# Fitting an antibody Fv to the active site of thioredoxin

A tryptophan lies just ahead of the two active-site cysteines of thioredoxin, offering a broad, flat ring to any protein that approaches. The target here is a thioredoxin from Lactobacillaceae, and the binder is an antibody Fv. All structures and effects on binding described below come from computation rather than experiment.

Target sequence: MVEEINDKSFENETSEGVVLTDFWATWCGPCKMQSPVIDQLSQEMDDVKFTSVDVDQNQDLAKDLGIMAIPTLIIKKDGKIVDRLTGYTPKEKLEEILDQYTD

Starting design: VH: QVQLQESGPGLVKPSQTLSLTCSFSGFSLSDKKVGVGWIRQPSGKGLEWLAHIIHRDWEAYNPSLKSRLTISKDTSKNQVSLKITSVTAADTAVYFCARFDYENFLFGSWGQGTLVTVSS VL: DIQMTQSTSSLSASVGDRVTITCRASQSPGDYLNWYQQKPGKAVKLLIYWADKLHSGVPSRFSGSGSGTDYTLTISSLQQEDFATYFCQQNLFQENTFGQGTKLEIK

This is the structural model for those sequences.
Amino acid sequence: MVEEINDKSFENETSEGVVLTDFWATWCGPCKMQSPVIDQLSQEMDDVKFTSVDVDQNQDLAKDLGIMAIPTLIIKKDGKIVDRLTGYTPKEKLEEILDQYTD
Amino acid sequence: QVQLQESGPGLVKPSQTLSLTCSFSGFSLSDKKVGVGWIRQPSGKGLEWLAHIIHRDWEAYNPSLKSRLTISKDTSKNQVSLKITSVTAADTAVYFCARFDYENFLFGSWGQGTLVTVSS
Amino acid sequence: DIQMTQSTSSLSASVGDRVTITCRASQSPGDYLNWYQQKPGKAVKLLIYWADKLHSGVPSRFSGSGSGTDYTLTISSLQQEDFATYFCQQNLFQENTFGQGTKLEIK
Repeated sequence: MVEEINDKSFENETSEGVVLTDFWATWCGPCKMQSPVIDQLSQEMDDVKFTSVDVDQNQDLAKDLGIMAIPTLIIKKDGKIVDRLTGYTPKEKLEEILDQYTD
Repeated sequence: QVQLQESGPGLVKPSQTLSLTCSFSGFSLSDKKVGVGWIRQPSGKGLEWLAHIIHRDWEAYNPSLKSRLTISKDTSKNQVSLKITSVTAADTAVYFCARFDYENFLFGSWGQGTLVTVSS
Repeated sequence: DIQMTQSTSSLSASVGDRVTITCRASQSPGDYLNWYQQKPGKAVKLLIYWADKLHSGVPSRFSGSGSGTDYTLTISSLQQEDFATYFCQQNLFQENTFGQGTKLEIK
């Protein structure tokens, strides 16, 4: 299950464990390819929390994180950014990357 | 009707900074879905993407060249500029600007190109 | 980094021929694969986007196909005005990467 979050809840919702955040917008074509991949992995990987942020409604958060392209996937481990993936990331590659951060 | 035109110095000496301007009409960078990108082509070689910029000053750069590139826009003038620092003969090319469609990730309309020669 | 390879740098054909130009990606671009036409002294033109979508105003003799890492541009009946260089391009990974081009020469 992918939880939609915002600039007020981002820090709290991404503070523990391995958390992936998908930064997207409705006008972004490649984001439409990325979202199904994130959805599928959220049903397959119990040890990763999956979240999403609409950058049009959360411009300050996107700016503070230095997001200048979408889709962008930010991976945190215990509140610390450990990876940043810009552009579309295929399912198999994303699964491999996330496995690096989970026990 | 979308039109883009490049302007540049023609000749630049090695180690100097190359400055290019793209002037365009028929669209605005206030539109979230569009941007302007720069592509170059050395003589007899392929196309090499350099950078693009969209609404909110979102910038992307070719990673192999990122340390030497700066893209900027002036939305009110319908202009986008590119600077390339510390040029060498390898930077001799025809430089194109093109309208970037972020919804489909393509370059739909291109300028005619401007030749820049780096020579001592 | 994603590499786009057009294994044929030059191709000769006659008016009326069916021509196929190939492009291989080092990683799948998820069908975000475009084809462009370049003629000397003219602006570059978009032909095909999303692997198989014909851009507005492009003649129907042009078509795109492919999936995964292997893509083709086909010209079903070559015309005199199709003499040009053709580039594939992907940008799904934020690296707008072009193939090196295939120059189509009319016999």

HC and LC mark the binder's heavy and light chains, each numbered sequentially rather than by an antibody scheme. In the starting model, HC Lys32, Lys33, Trp58 and Tyr102 surround target Trp27, while HC Lys32 and Arg56 pair with target Asp56. The light chain covers an adjacent patch that includes target Pro30, Met33 and Tyr88. Each variant is made from, and compared with, the best design so far, called the incumbent.

## 1. HC Tyr102Arg

The HC Tyr102Arg variant is predicted to bind far less tightly than the incumbent. In CDR-H3, the tyrosine rests against target Trp27 and Ile70 and hydrogen-bonds to the Ile70 backbone. With arginine, no reliable binding arrangement emerges. A flexible, charged side chain is probably a poor substitute for a ring on this nonpolar surface, and tyrosine stays.

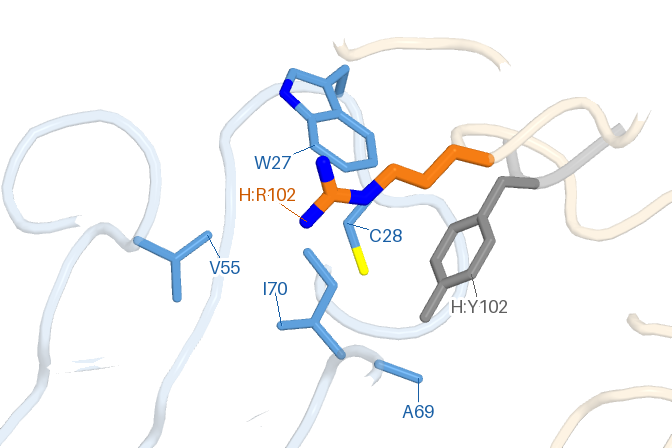
HC Tyr102Arg near target Trp27 and Ile70, with the old side chain in gray, the new one in orange and target residues in blue. In every panel, a dashed line is a polar contact in that particular model; the description keeps to bonds found in a majority of the models.

## 2. HC Arg56Ser

For HC Arg56Ser, predicted binding moves sharply downward. This CDR-H2 arginine forms a salt bridge with target Asp56 and lies against target Gln59, whereas the serine variant cannot be placed on the target with confidence. Serine has neither the charge nor the reach of arginine, which likely accounts for the loss. Arginine is retained.

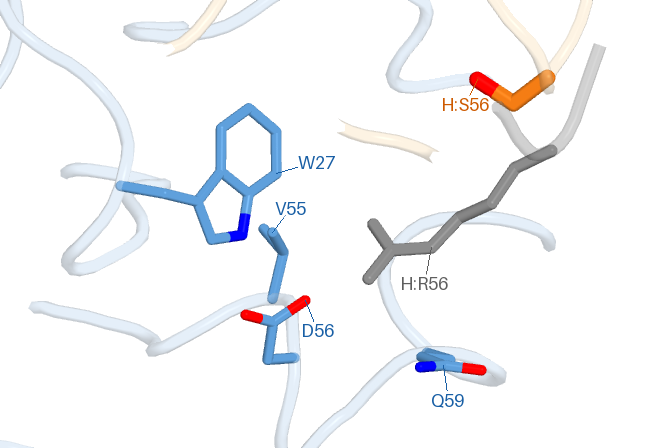
HC Arg56Ser with target Trp27, Val55, Asp56 and Gln59.

## 3. LC Gly30Val

The LC Gly30Val mutant is expected to bind much as the incumbent does. Glycine at this CDR-L1 position only grazes target Met33, while valine packs against both Met33 and Tyr88 of the target. The added nonpolar contact brings no evident benefit, so the incumbent stands.

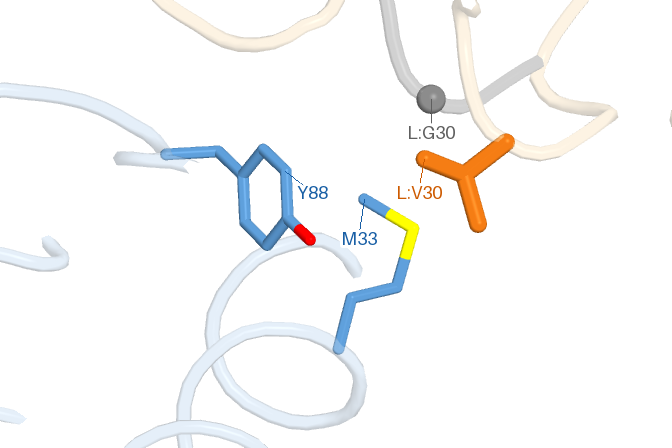
LC Gly30Val beside target Met33 and Tyr88.

## 4. HC Asp57Ile

HC Asp57Ile is computed to be strongly unfavorable. The CDR-H2 aspartate makes only glancing contact with target Met68, yet the isoleucine variant has no dependable modelled complex. Lost contacts hardly explain this; a bulky, β-branched side chain may instead disturb the loop between HC Arg56 and Trp58. The mutation is set aside.

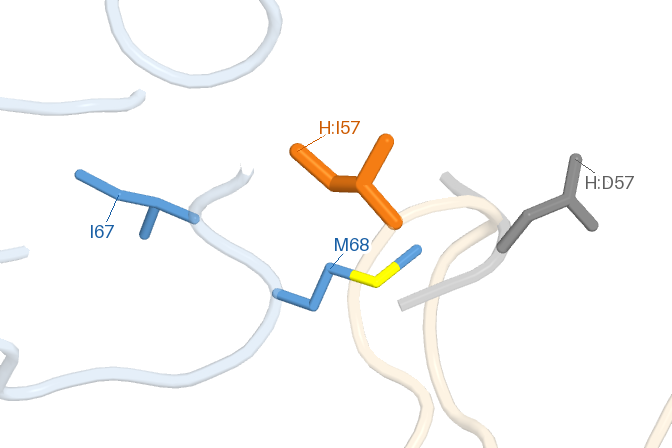
HC Asp57Ile, with the variant laid onto the earlier design's pose, near target Ile67 and Met68.

## 5. HC Lys33Gly

The HC Lys33Gly variant gains a great deal of predicted affinity. The CDR-H1 lysine leans on target Trp27, which glycine scarcely reaches. However, HC His55 and Arg56 now close against that tryptophan, and HC Arg56 adds a hydrogen bond to the backbone of target Val55, although LC Phe93 loses contact with target Pro90.

A side chain can touch the target and still obstruct a better fit: removing the lysine plausibly lets CDR-H2 move in. This variant becomes the incumbent.

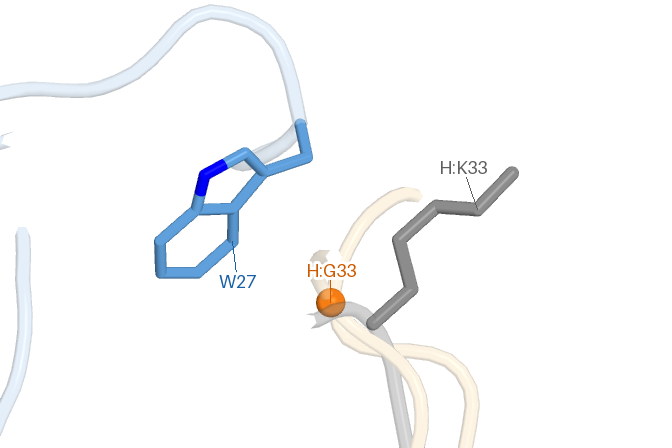
HC Lys33Gly next to target Trp27.

## 6. LC Gly30Val

Adding LC Gly30Val to the new incumbent should leave predicted binding about the same. Glycine now brushes both target Met33 and Tyr88, and valine again makes fuller contact with them. The position appears indifferent to this extra bulk in either background, and glycine remains.

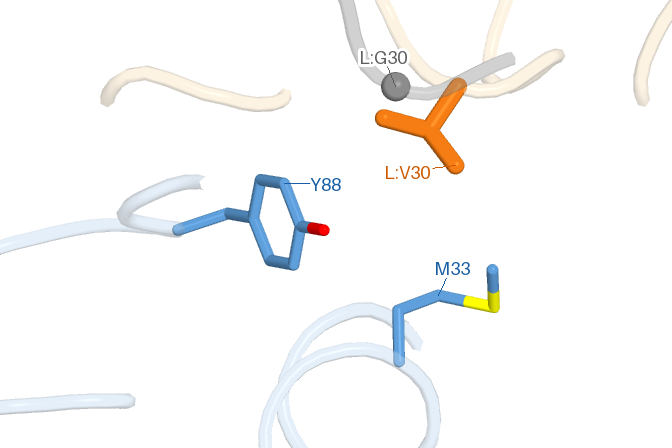
LC Gly30Val with target Met33 and Tyr88.

## 7. HC Asp57Gly

On its own, HC Asp57Gly is predicted to tighten binding relative to the incumbent. The aspartate's marginal contact with target Met68 disappears, and glycine makes no lasting contact in its place, so the benefit seems indirect. Glycine allows backbone angles that isoleucine strongly resists, and a loop needing such freedom would fit both results here. The mutation is carried forward with HC Lys33Gly.

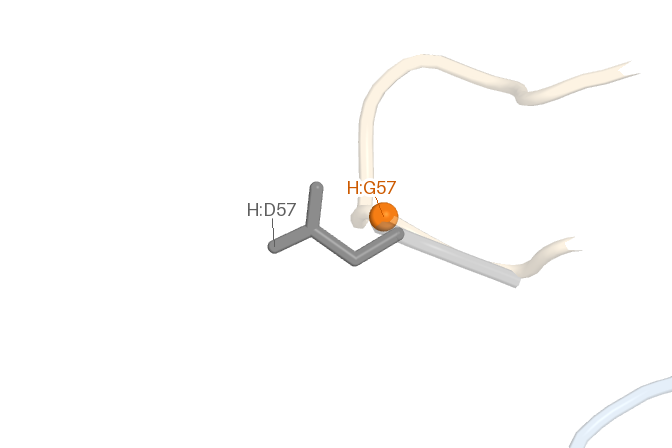
HC Asp57Gly, with no target residue near enough to be drawn.

## 8. HC Trp58Phe

With HC Trp58Phe, predicted binding goes down. Both CDR-H2 rings touch target Trp27 and the stretch from Ile67 to Ile70, and the variant even adds a backbone hydrogen bond between HC Glu103 and target Gly29. These contacts do not explain the decline, though the larger indole may cover the same surface more completely. Tryptophan is kept.

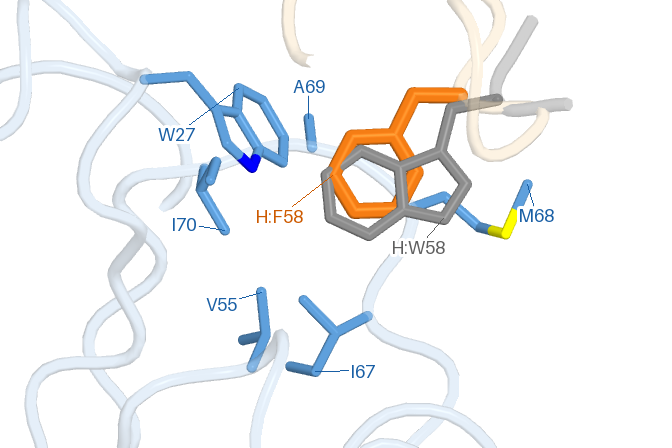
HC Trp58Phe among target Trp27, Val55 and Ile67 through Ile70.

## 9. LC Phe93Arg

The LC Phe93Arg mutant is expected to bind about as avidly as the incumbent. The CDR-L3 phenylalanine sits against target Tyr88, whereas arginine skims the target from Thr86 to Pro90. Neighboring LC Leu92 also loses its contact with target Pro30. An aromatic ring thus seems dispensable here, but with nothing gained, the incumbent is unchanged.

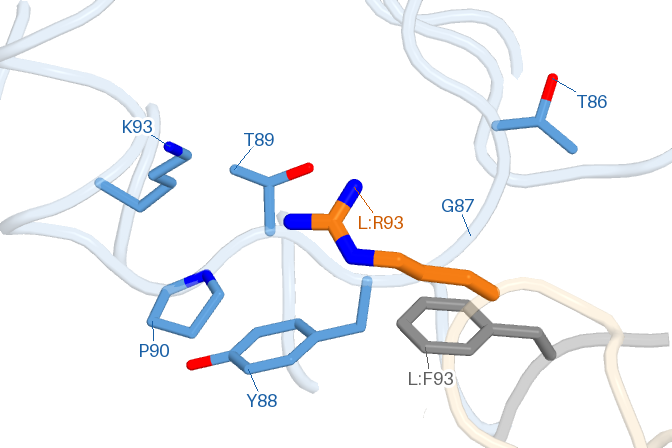
LC Phe93Arg alongside target Thr86 through Pro90 and target Lys93.

## 10. HC Glu103Lys

HC Glu103Lys has essentially no computed effect on binding. The CDR-H3 glutamate forms a salt bridge with target Lys32; lysine gives this up and makes a main-chain hydrogen bond with target Gly29. Either the new bond compensates, or the ion pair is worth little, as is common where water competes for charges. Glutamate stays.

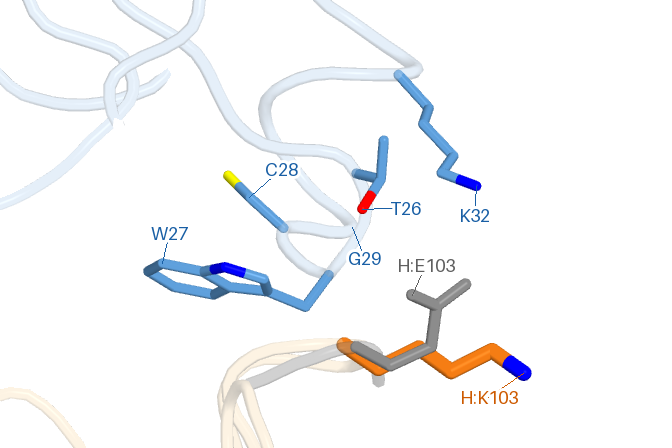
HC Glu103Lys near target Trp27, Gly29 and Lys32.

## 11. HC His55Lys

The HC His55Lys variant suffers a large loss of predicted affinity. In CDR-H2, histidine lies against target Trp27, while lysine finds no stable partner on the target. The compact ring probably suits the space beside the tryptophan better than a long, charged chain does. Histidine is retained.

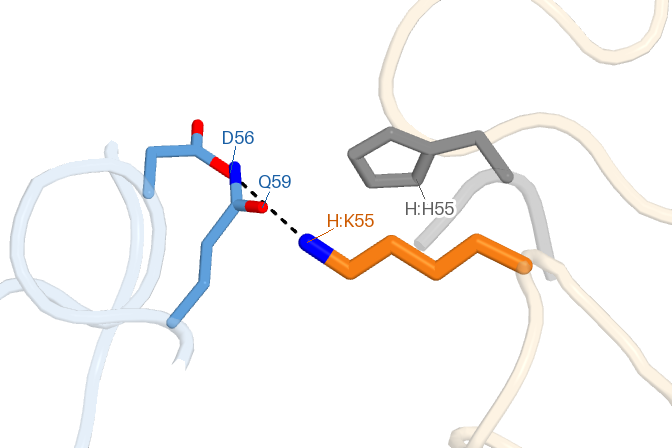
HC His55Lys, with the old binder laid onto the new pose, near target Asp56 and Gln59.

## 12. HC Phe105Leu

Adding HC Phe105Leu is expected to make binding tighter. Both side chains at this CDR-H3 position meet target Pro30, so no new partner accounts for the gain. Leucine may simply fit the proline ring more comfortably while keeping the contact nonpolar. It joins the two glycine mutations in the incumbent.

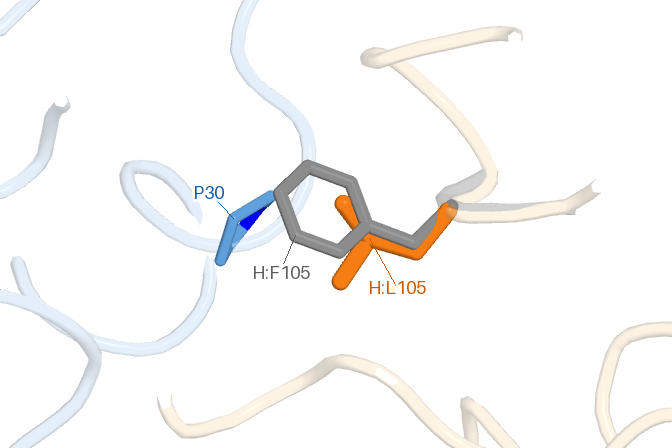
HC Phe105Leu beside target Pro30.

## 13. HC Glu103Asn

Taken alone, HC Glu103Asn is predicted to weaken binding. The salt bridge to target Lys32 becomes a hydrogen bond, and the new residue also bonds to the backbone of target Trp27 and Gly29. Elsewhere, LC Gln94 gains contact with target Ala69, but hydrogen bonds are lost between HC Trp58 and target Ile67 and between HC Tyr102 and target Gly29.

Since lysine is tolerated here, the missing negative charge is an unlikely cause. The new local bonds may come at the expense of better ones nearby. Glutamate again stays.

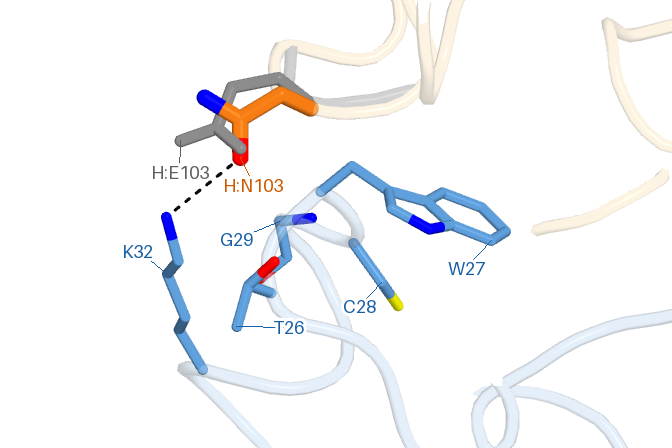
HC Glu103Asn with target Thr26 through Gly29 and target Lys32.

## 14. HC Tyr102Lys

For HC Tyr102Lys, the predicted direction of binding is downward. Lysine preserves the tyrosine's packing against target Trp27 and Cys28 and its hydrogen bonds to the backbone of target Gly29 and Ile70, but it no longer packs against Ile70. HC Trp58 loses its bond to target Ile67, while HC Glu103 gains a backbone bond to target Trp27. Lysine seems to imitate the ring's reach without its breadth, and it is not adopted.

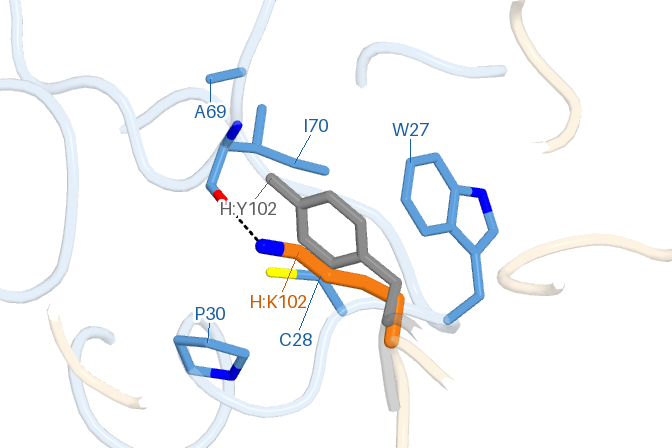
HC Tyr102Lys among target Trp27, Cys28, Pro30 and Ile70.

## 15. HC Tyr102Leu

The HC Tyr102Leu mutant is expected to bind far less avidly than the incumbent. Leucine keeps the contact with target Trp27 and the backbone bond to target Gly29, but loses packing against target Cys28 and Ile70 and the hydrogen bond to Ile70. The bond from HC Trp58 to target Ile67 and the contact of LC Gln94 with target Gly87 also go. Nonpolar character alone appears insufficient, and tyrosine stays.

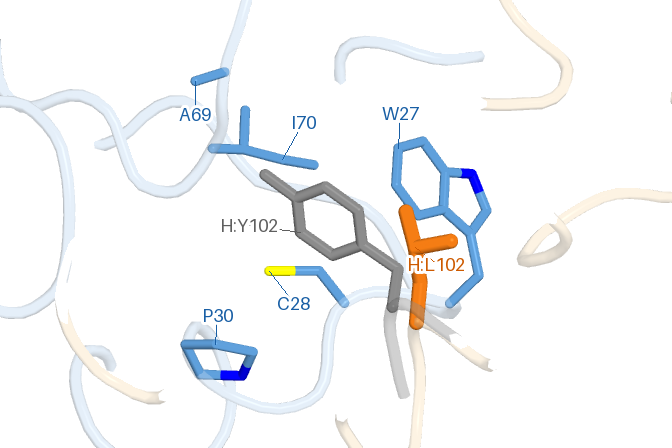
HC Tyr102Leu among target Trp27, Cys28, Ala69 and Ile70.

## The resulting design

The best design overall is HC Lys33Gly/Asp57Gly/Phe105Leu, with the light chain unchanged. Its interface is modelled with confidence, and it is predicted to bind far better than the starting design.

Final sequence: VH: QVQLQESGPGLVKPSQTLSLTCSFSGFSLSDKGVGVGWIRQPSGKGLEWLAHIIHRGWEAYNPSLKSRLTISKDTSKNQVSLKITSVTAADTAVYFCARFDYENLLFGSWGQGTLVTVSS VL: DIQMTQSTSSLSASVGDRVTITCRASQSPGDYLNWYQQKPGKAVKLLIYWADKLHSGVPSRFSGSGSGTDYTLTISSLQQEDFATYFCQQNLFQENTFGQGTKLEIK

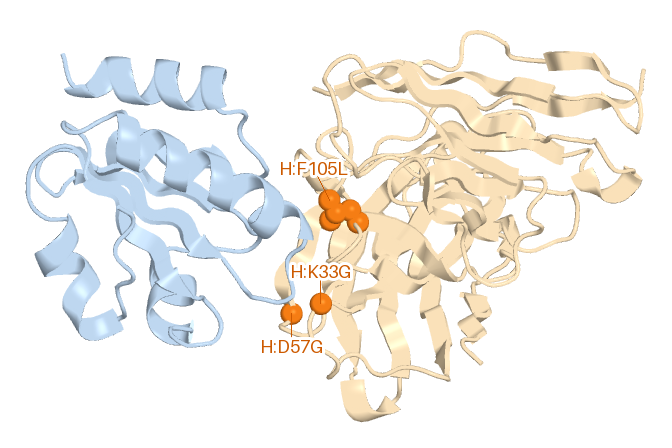
The whole final complex, with the target in pale blue, the binder in pale orange and the side chains that differ from the start as orange spheres.

## What this target wants from a binder

The predictions favor a close enclosure of target Trp27, built largely from rings. HC 102 does best as tyrosine, which combines broad packing with a hydrogen bond to the backbone of target Ile70; arginine, lysine and leucine all fall short. HC 58 prefers tryptophan to phenylalanine, and HC 55 prefers histidine to lysine. At HC 56, arginine supplies a long, positive side chain for target Asp56, and serine is a poor replacement.

Around this core, the predictions favor less bulk: glycine at HC 33 and HC 57, and leucine at HC 105 against target Pro30. They argue against lysine at HC 33 and isoleucine at HC 57.

LC Tyr32, Leu92 and Gln94 cover the adjoining surface in the model, although no variant tests them. LC 30 and LC 93 tolerate the replacements tried, and HC 103 accepts glutamate or lysine but fares worse with asparagine. Extra contacts at these positions do not by themselves improve predicted binding, and the models favor preserving the fit of HC Trp58 and Tyr102 against the target.